A binder to this site on a CMP/dCMP-type deaminase domain-containing protein from leotiomyceta faces a mixed chemical surface. Leucines, a methionine and a tryptophan lie among serines and charged side chains, spread over helices, strands and loops. Covering the nonpolar groups can also strip water from their polar neighbors, which then need new partners.

Target sequence: MVQPNGPSKQGASEPSGLTPLTPAQLDQGASRCLALQASAQDLHLKRPFVAILLAPDNETQLMSSLSLSHVRHAECELARNAADNYSWDYLAGCTMVSTWEPCAMCAGTIYWAHIGRLVYIASEKTLQQLTGQGNSENLTLDLPCRQIFDAGQSKVEVIGPLTEGWEEKVAEDSRRYWSKHG

Starting binder, a 123-residue nanobody (VHH): EVQLVESGGRLVRTGGSLRLSCAASGFTSSPELMGWFRQAPGKEREVVAAIFPLNGMAWHADFVKGRFTISRDNAKNTVYLQMNSLKPEDTAVYYCAAFVTVLEELGKAEKYWGQGTQVTVSS

Folding the sequences together gives this model.
Amino acid sequence: MVQPNGPSKQGASEPSGLTPLTPAQLDQGASRCLALQASAQDLHLKRPFVAILLAPDNETQLMSSLSLSHVRHAECELARNAADNYSWDYLAGCTMVSTWEPCAMCAGTIYWAHIGRLVYIASEKTLQQLTGQGNSENLTLDLPCRQIFDAGQSKVEVIGPLTEGWEEKVAEDSRRYWSKHG
Amino acid sequence: EVQLVESGGRLVRTGGSLRLSCAASGFTSSPELMGWFRQAPGKEREVVAAIFPLNGMAWHADFVKGRFTISRDNAKNTVYLQMNSLKPEDTAVYYCAAFVTVLEELGKAEKYWGQGTQVTVSS
Repeated sequence: MVQPNGPSKQGASEPSGLTPLTPAQLDQGASRCLALQASAQDLHLKRPFVAILLAPDNETQLMSSLSLSHVRHAECELARNAADNYSWDYLAGCTMVSTWEPCAMCAGTIYWAHIGRLVYIASEKTLQQLTGQGNSENLTLDLPCRQIFDAGQSKVEVIGPLTEGWEEKVAEDSRRYWSKHG
Repeated sequence: EVQLVESGGRLVRTGGSLRLSCAASGFTSSPELMGWFRQAPGKEREVVAAIFPLNGMAWHADFVKGRFTISRDNAKNTVYLQMNSLKPEDTAVYYCAAFVTVLEELGKAEKYWGQGTQVTVSS
């Protein structure tokens, strides 16, 4: 059982929700996500889509996932599992890091799970360019995750795509899969 | 130091059942991903099943779906492969593997393999 001993309503100005990510924490999360994507491909598991969930300290990894099927995406499965195991208040302080921008289905699931922040490394636009139009294994849906989040009454902080070469690293690693399947 | 020790492989008849165990020790941080792989004579190593130990999320290859189940016991740092309805085609050396993210090296994971355990399914 992972029930945090996180803050409860005690006294004035008790912080709740998100703590700002430092640049080092952002790099750490991205690095873990890329390492997991590379490992999943080395094992010939499934598509190169992975996600991790970080605790409110922005450093402790609570969960990770990878794409299991055409409809069981890394982000969706992670968000659903997180909602089954953590309270809404706790998840509001958590961060999901994904290697690729979530599709609209995944964005909706992240929203309903009350996960407070999303970091994605590489954009859906870059994925579409990598897989090409009409690739039967990834017929991308051109609806940015931010539009889904902006339609909601609660907020999800979004960071991505990442700069300083991060998007390129993820795309390069993913090319191994897509060159064989598309 | 870091060790993955497989056990449970033996000779069984077609239709039989077998449970493999992979005991993990010596890790400074918990593996993010663990899995079972097999290699039959003259064939390439292939993934059978994988599990995320932290949340129990599991994946199974199509050729074993419905027959094999990966599971974990975090208190014992052990991952299991329950193998039912065994066929001669399942004859192989079965390997346990673990993957640990290297936080100080960009995009890197360390891979650990056990020595393997032989499963032989007779007709």

All structures and changes in binding described here are computed rather than measured. Residues are numbered sequentially along each chain, not by an antibody scheme. Each design is made from, and compared with, the best so far, called the parent.

The first design, F99G+T101G, removes two side chains from the binder's CDR3 loop, where F99 rests on target S39 and L43 and T101 on target R32. It is predicted to hurt binding. No reliable bound structure emerges. Lost packing and a more flexible loop are plausible causes, but the two swaps cannot be separated.

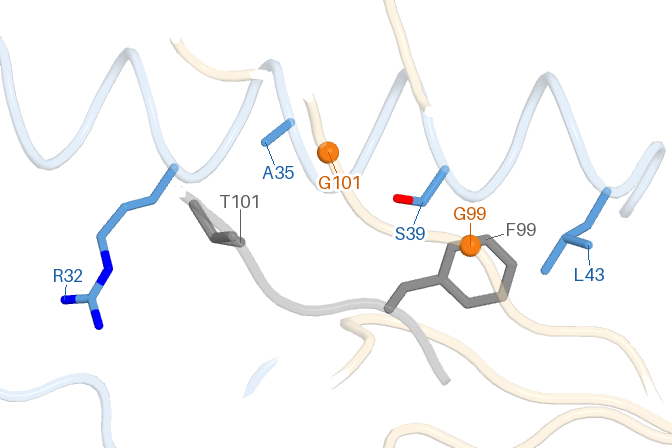
F99G+T101G near target R32, A35, S39 and L43, with old side chains in gray, the new residues in orange and target residues in blue. In every panel, a dashed line is a polar contact in that particular model; the text goes by what most predictions agree on, which may be fewer bonds.

Binding is next evaluated for A50L+F52Y in CDR2, where A50 grazes target L45 and F52 lies against target L36, S64, S65 and L66. The pair weakens predicted binding. The placement of the new side chains is uncertain. Both swaps add bulk, so either could crowd the interface.

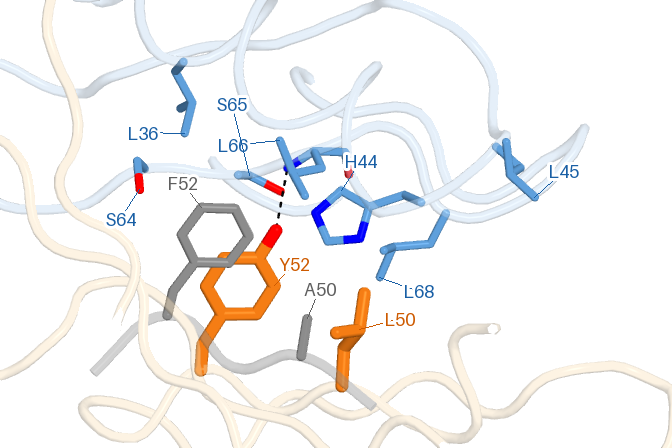
A50L+F52Y with target L36, L45, S64, S65 and L66.

L106R+G107D alters CDR3, where L106 contacts target W166 and K169 and the G107 backbone hydrogen-bonds to target S31. The computed verdict is unfavorable. The complex cannot be modelled with confidence, leaving open whether the new charges, the added volume or both are responsible.

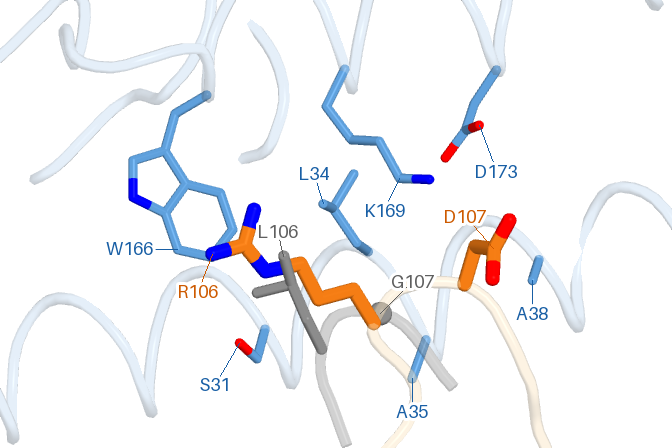
L106R+G107D with target S31, L34, W166 and K169.

E32V replaces a CDR1 glutamate that hydrogen-bonds to target Q61. The variant is predicted to engage the target less strongly than the parent does. Its contacts are unresolved, but a branched, nonpolar side chain may suit this position less well than an acidic one.

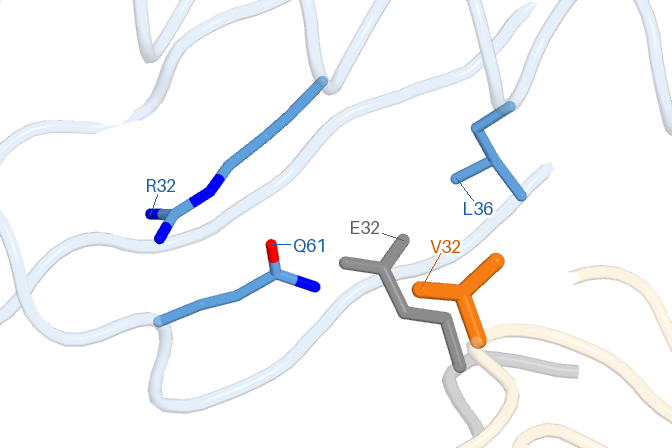
Binder swap E32V with target R32, L36 and Q61.

F99Y adds a hydroxyl to the CDR3 ring that sits on target S39 and L43. Modelled binding strength is higher than for the parent. Y99 keeps those contacts and also meets target D42, forming a hydrogen bond to it, while binder L33 gains packing against target L36 and S39. Tyrosine probably fits because its ring covers the leucine while its hydroxyl serves the adjacent carboxylate. This design becomes the parent.

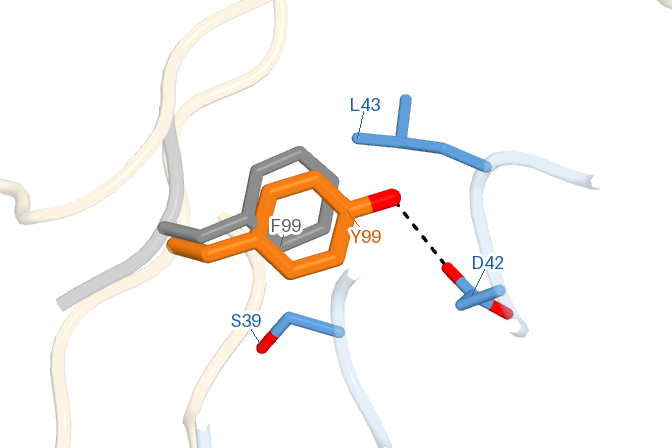
F99Y with target S39, D42 and L43.

F52N+G107H changes both the CDR2 ring lying against target L36 and S64 through L66 and the CDR3 glycine bonded to target S31. In the prediction, this mutant looks like a large step backward. There is no dependable structure to interpret. Loss of nonpolar surface at binder position 52 and crowding at 107 could each contribute.

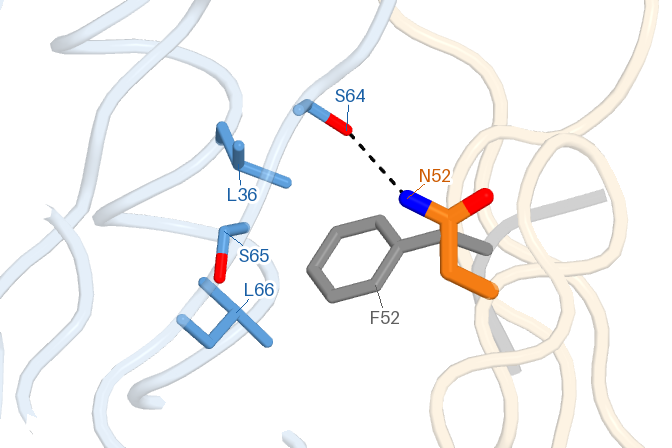
The F52N swap with target L36, S64, S65 and L66.

Consider E32Y+K111H. In this parent, E32 only brushes target Q61, while K111 in CDR3 forms a salt bridge with target D42. The pair is predicted to hurt binding severely, and its bound arrangement is unclear. Histidine, shorter than lysine and mostly uncharged, would probably give up the salt bridge, although the bulky tyrosine may also be at fault.

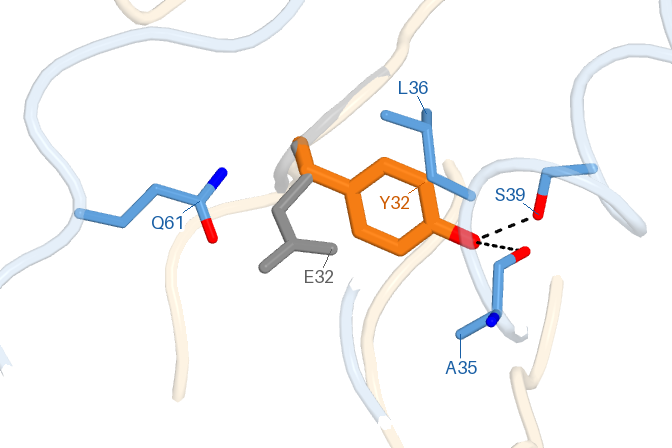
The E32Y swap with target A35, L36, S39 and Q61.

G107N is evaluated alone, placing a side chain on the residue whose backbone bonds to target S31. It greatly reduces predicted binding. No trustworthy geometry is obtained, but the single swap shows that this position is sensitive in its own right. The loop may pass too close to the target helix to admit a side chain, or may need a backbone conformation that glycine adopts most easily.

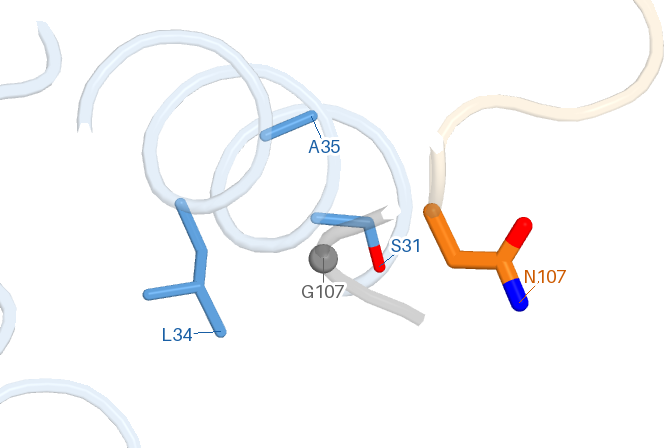
G107N with target S31, L34 and A35.

E32D+L106A shortens two binder side chains: E32, in marginal contact with target Q61, and L106, which lies on target W166. The predicted verdict is favorable. D32 still just reaches Q61 and A106 still meets W166, so the contacts do not explain the gain, and neither swap can take sole credit. Both are carried forward in the new parent.

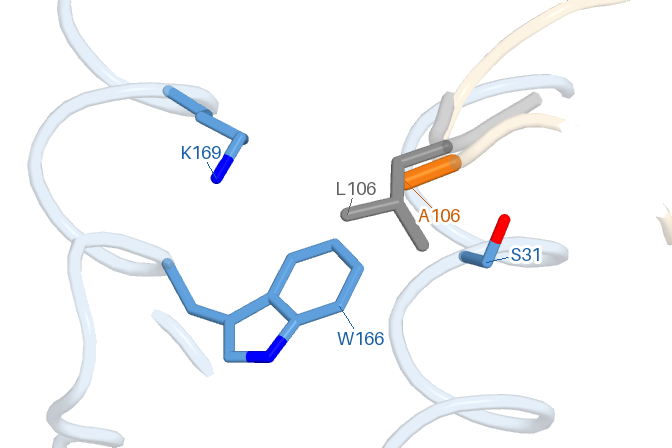
The L106A swap with target S31, W166 and K169.

Y99K replaces the tyrosine that covers target S39, D42 and L43 and hydrogen-bonds to D42. The variant is expected to engage the target far less strongly than the parent does. The lysine cannot be placed reliably. Although it could in principle pair with D42, opposite charge appears to be no substitute for the broad face of a ring.

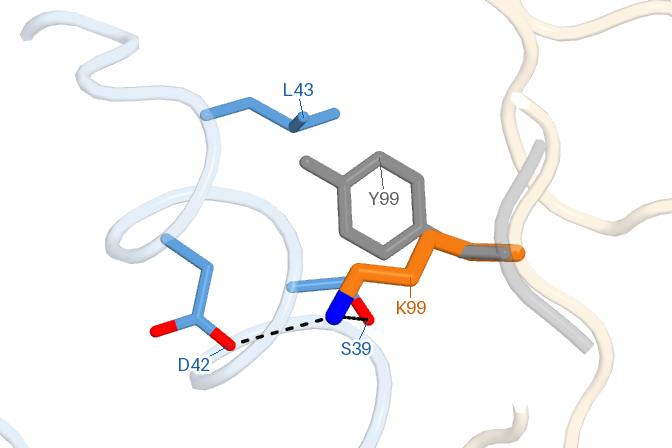
Y99K with target S39, D42 and L43.

D32E+M57N lengthens the CDR1 residue that skims target Q61 and replaces a CDR2 methionine resting on target S65 and E77. Computed binding strength is far lower than for the parent. E32 now hydrogen-bonds to target Q61, and N57 to target S65 and N81, but packing is lost between binder L54 and target Q61 and between binder T101 and target A35. The new bonds may fail to repay the lost packing and the cost of shedding water, though each swap's share is unknown.

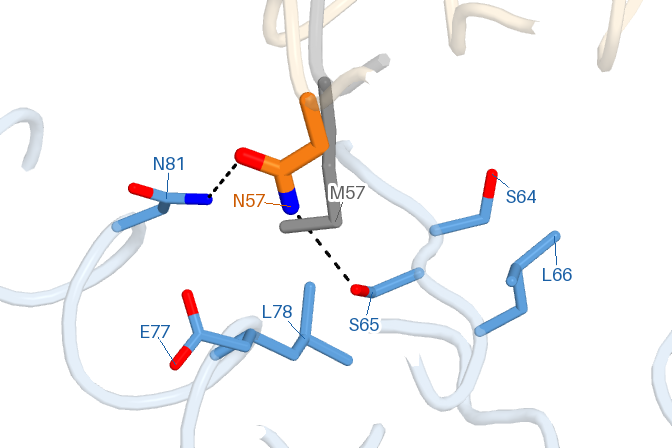
The M57N swap with target S65, E77 and N81.

W59Y puts a smaller aromatic in place of the CDR2 tryptophan that spans target L45 and L68. The prediction shows essentially no change. Y59 retains L45 but loses L68, suggesting that this second contact adds little. The parent keeps W59.

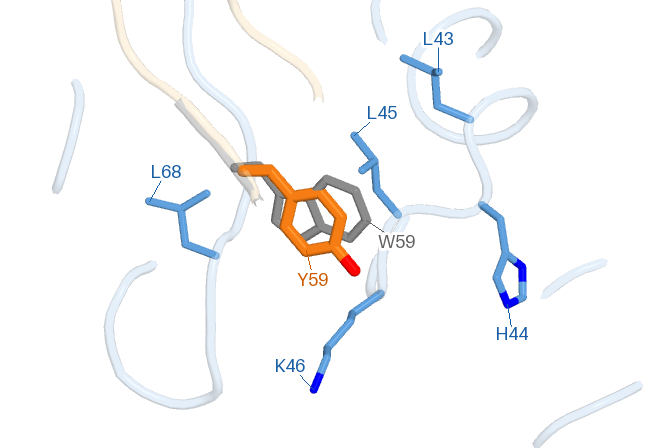
W59Y with target L43, L45, K46 and L68.

Next is Y99D, again at the tyrosine that contacts target S39 and L43 and bonds to target D42. It is predicted to hurt binding. D99 touches and hydrogen-bonds to S39 but no longer reaches D42 or L43. Loss of the ring is the likely cost, perhaps with repulsion from D42. The bond to S39 may help explain why the penalty is smaller than with lysine.

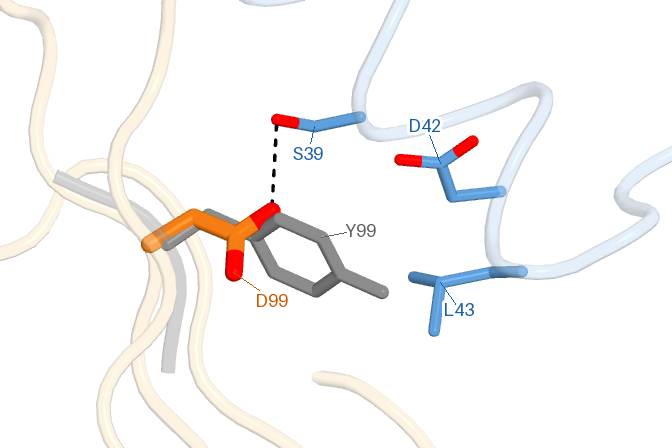
Y99D with target S39, D42 and L43.

Binding is evaluated for K111R, at the lysine that both lies against target D42 and pairs with its charge. The swap neither helps nor hurts appreciably in the prediction. R111 preserves the salt bridge, while binder M57 loses contact with target E77. Either positive side chain appears adequate here, and K111 is retained.

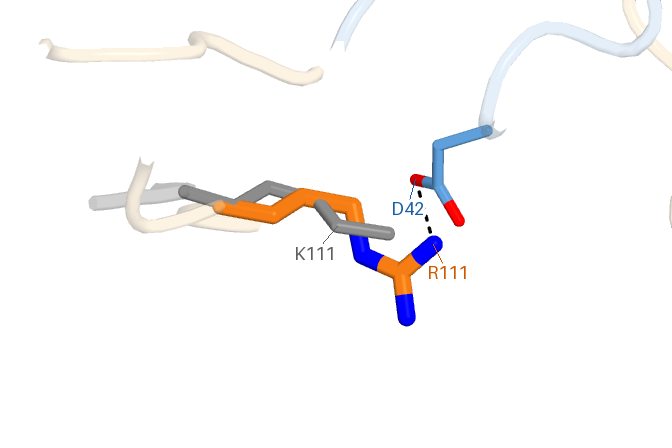
K111R with target D42.

A50V enlarges a CDR2 alanine that, in this parent, sits against target L43. The modelled verdict is unfavorable. V50 still contacts L43, but binder framework residue V47 no longer does. The extra bulk may displace the leucine from its other partner, a reading consistent with the earlier design containing A50L.

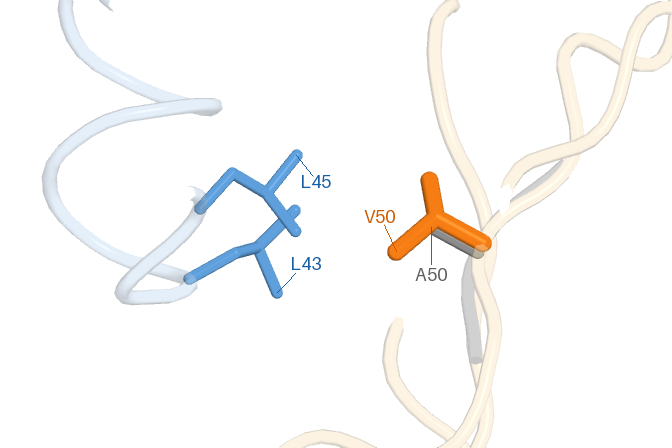
A50V with target L43 and L45.

L103N replaces a CDR3 leucine that makes only glancing contact with target R32. The variant is predicted to engage the target less strongly than the parent does. N103 lies at the edge of contact with target Q28 and R32, a difference too small to account for the result.

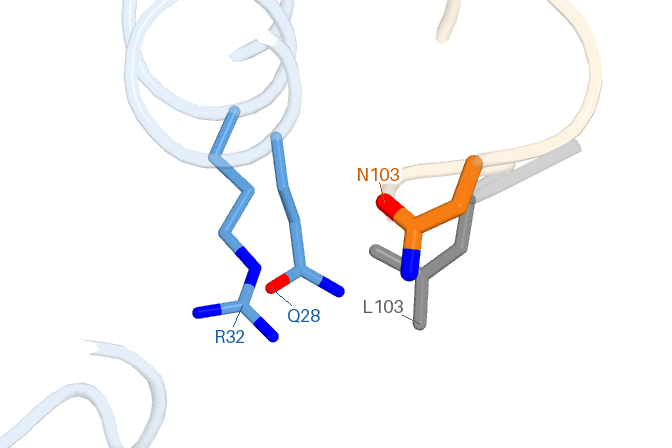
L103N with target Q28 and R32.

G107L introduces a nonpolar side chain where the binder backbone bonds to target S31. Predicted binding strength falls far below that of the parent. L107 presses against target S31 and L34, and binder M57 gains contact with target N81, but the backbone hydrogen bond disappears. Since asparagine and leucine both fare badly, size or backbone geometry probably matters more than polarity.

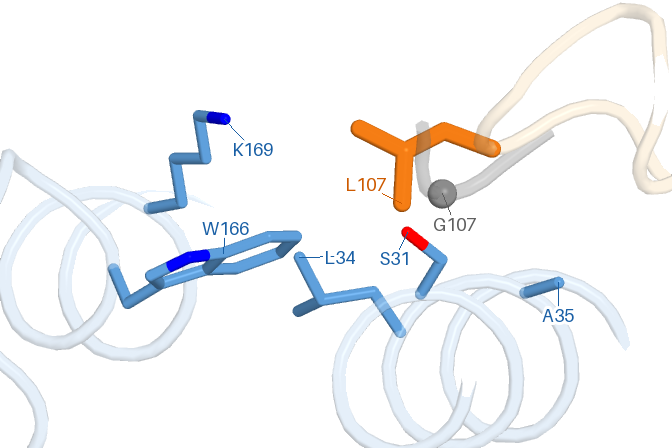
G107L with target S31, L34, A35 and W166.

F52L substitutes a smaller aliphatic group for the CDR2 ring on target L36, S64, S65 and L66. In the prediction, the mutant looks like an improvement. L52 contacts only S65 and L66, and target L68 now meets binder M57 instead of binder W59. Leucine may let the loop settle more comfortably while keeping the position nonpolar, although the contacts alone do not establish this. The swap is kept.

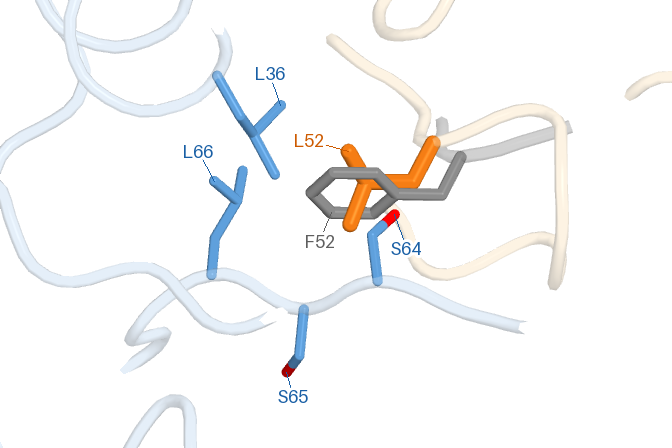
F52L with target L36, S64, S65 and L66.

The best design overall carries E32D+F52L+F99Y+L106A. It ranks far above the start in predicted binding, and its interface is modelled with moderate confidence.

Its sequence: EVQLVESGGRLVRTGGSLRLSCAASGFTSSPDLMGWFRQAPGKEREVVAAILPLNGMAWHADFVKGRFTISRDNAKNTVYLQMNSLKPEDTAVYYCAAYVTVLEEAGKAEKYWGQGTQVTVSS

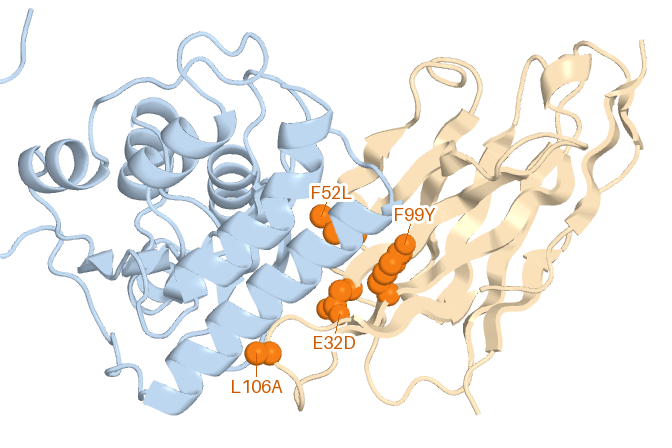
The whole final complex, with the target in pale blue, the binder in pale orange and the side chains changed by E32D+F52L+F99Y+L106A as orange spheres.

The predictions favor a binder that covers the target's leucines closely and offers polar partners beside them. Around target S39, D42 and L43, the preferred residue is tyrosine at binder position 99, combining a ring with a hydrogen-bond donor, supported by lysine or arginine at 111 for the salt bridge to D42. Binder L33, F37 and V47 also surround L43, and binder D62 pairs with target K46, though these positions are untested. Next to target S31, glycine at binder position 107 is strongly preferred.

Along target S65, L66 and L68, the predictions favor leucine at binder position 52 and, less certainly, methionine at 57. Either tryptophan or tyrosine at 59 serves to cover target L45. Elsewhere on the binder, alanine is preferred at 50 and leucine at 103, while D32 and A106 are supported only as a pair. The swaps to avoid are those that add a side chain at 107, enlarge 50, replace the ring at 99 with a charge, or put valine at 32. Extra contacts or hydrogen bonds do not by themselves signal better predicted binding, particularly when existing packing or the backbone bond to target S31 is lost in exchange.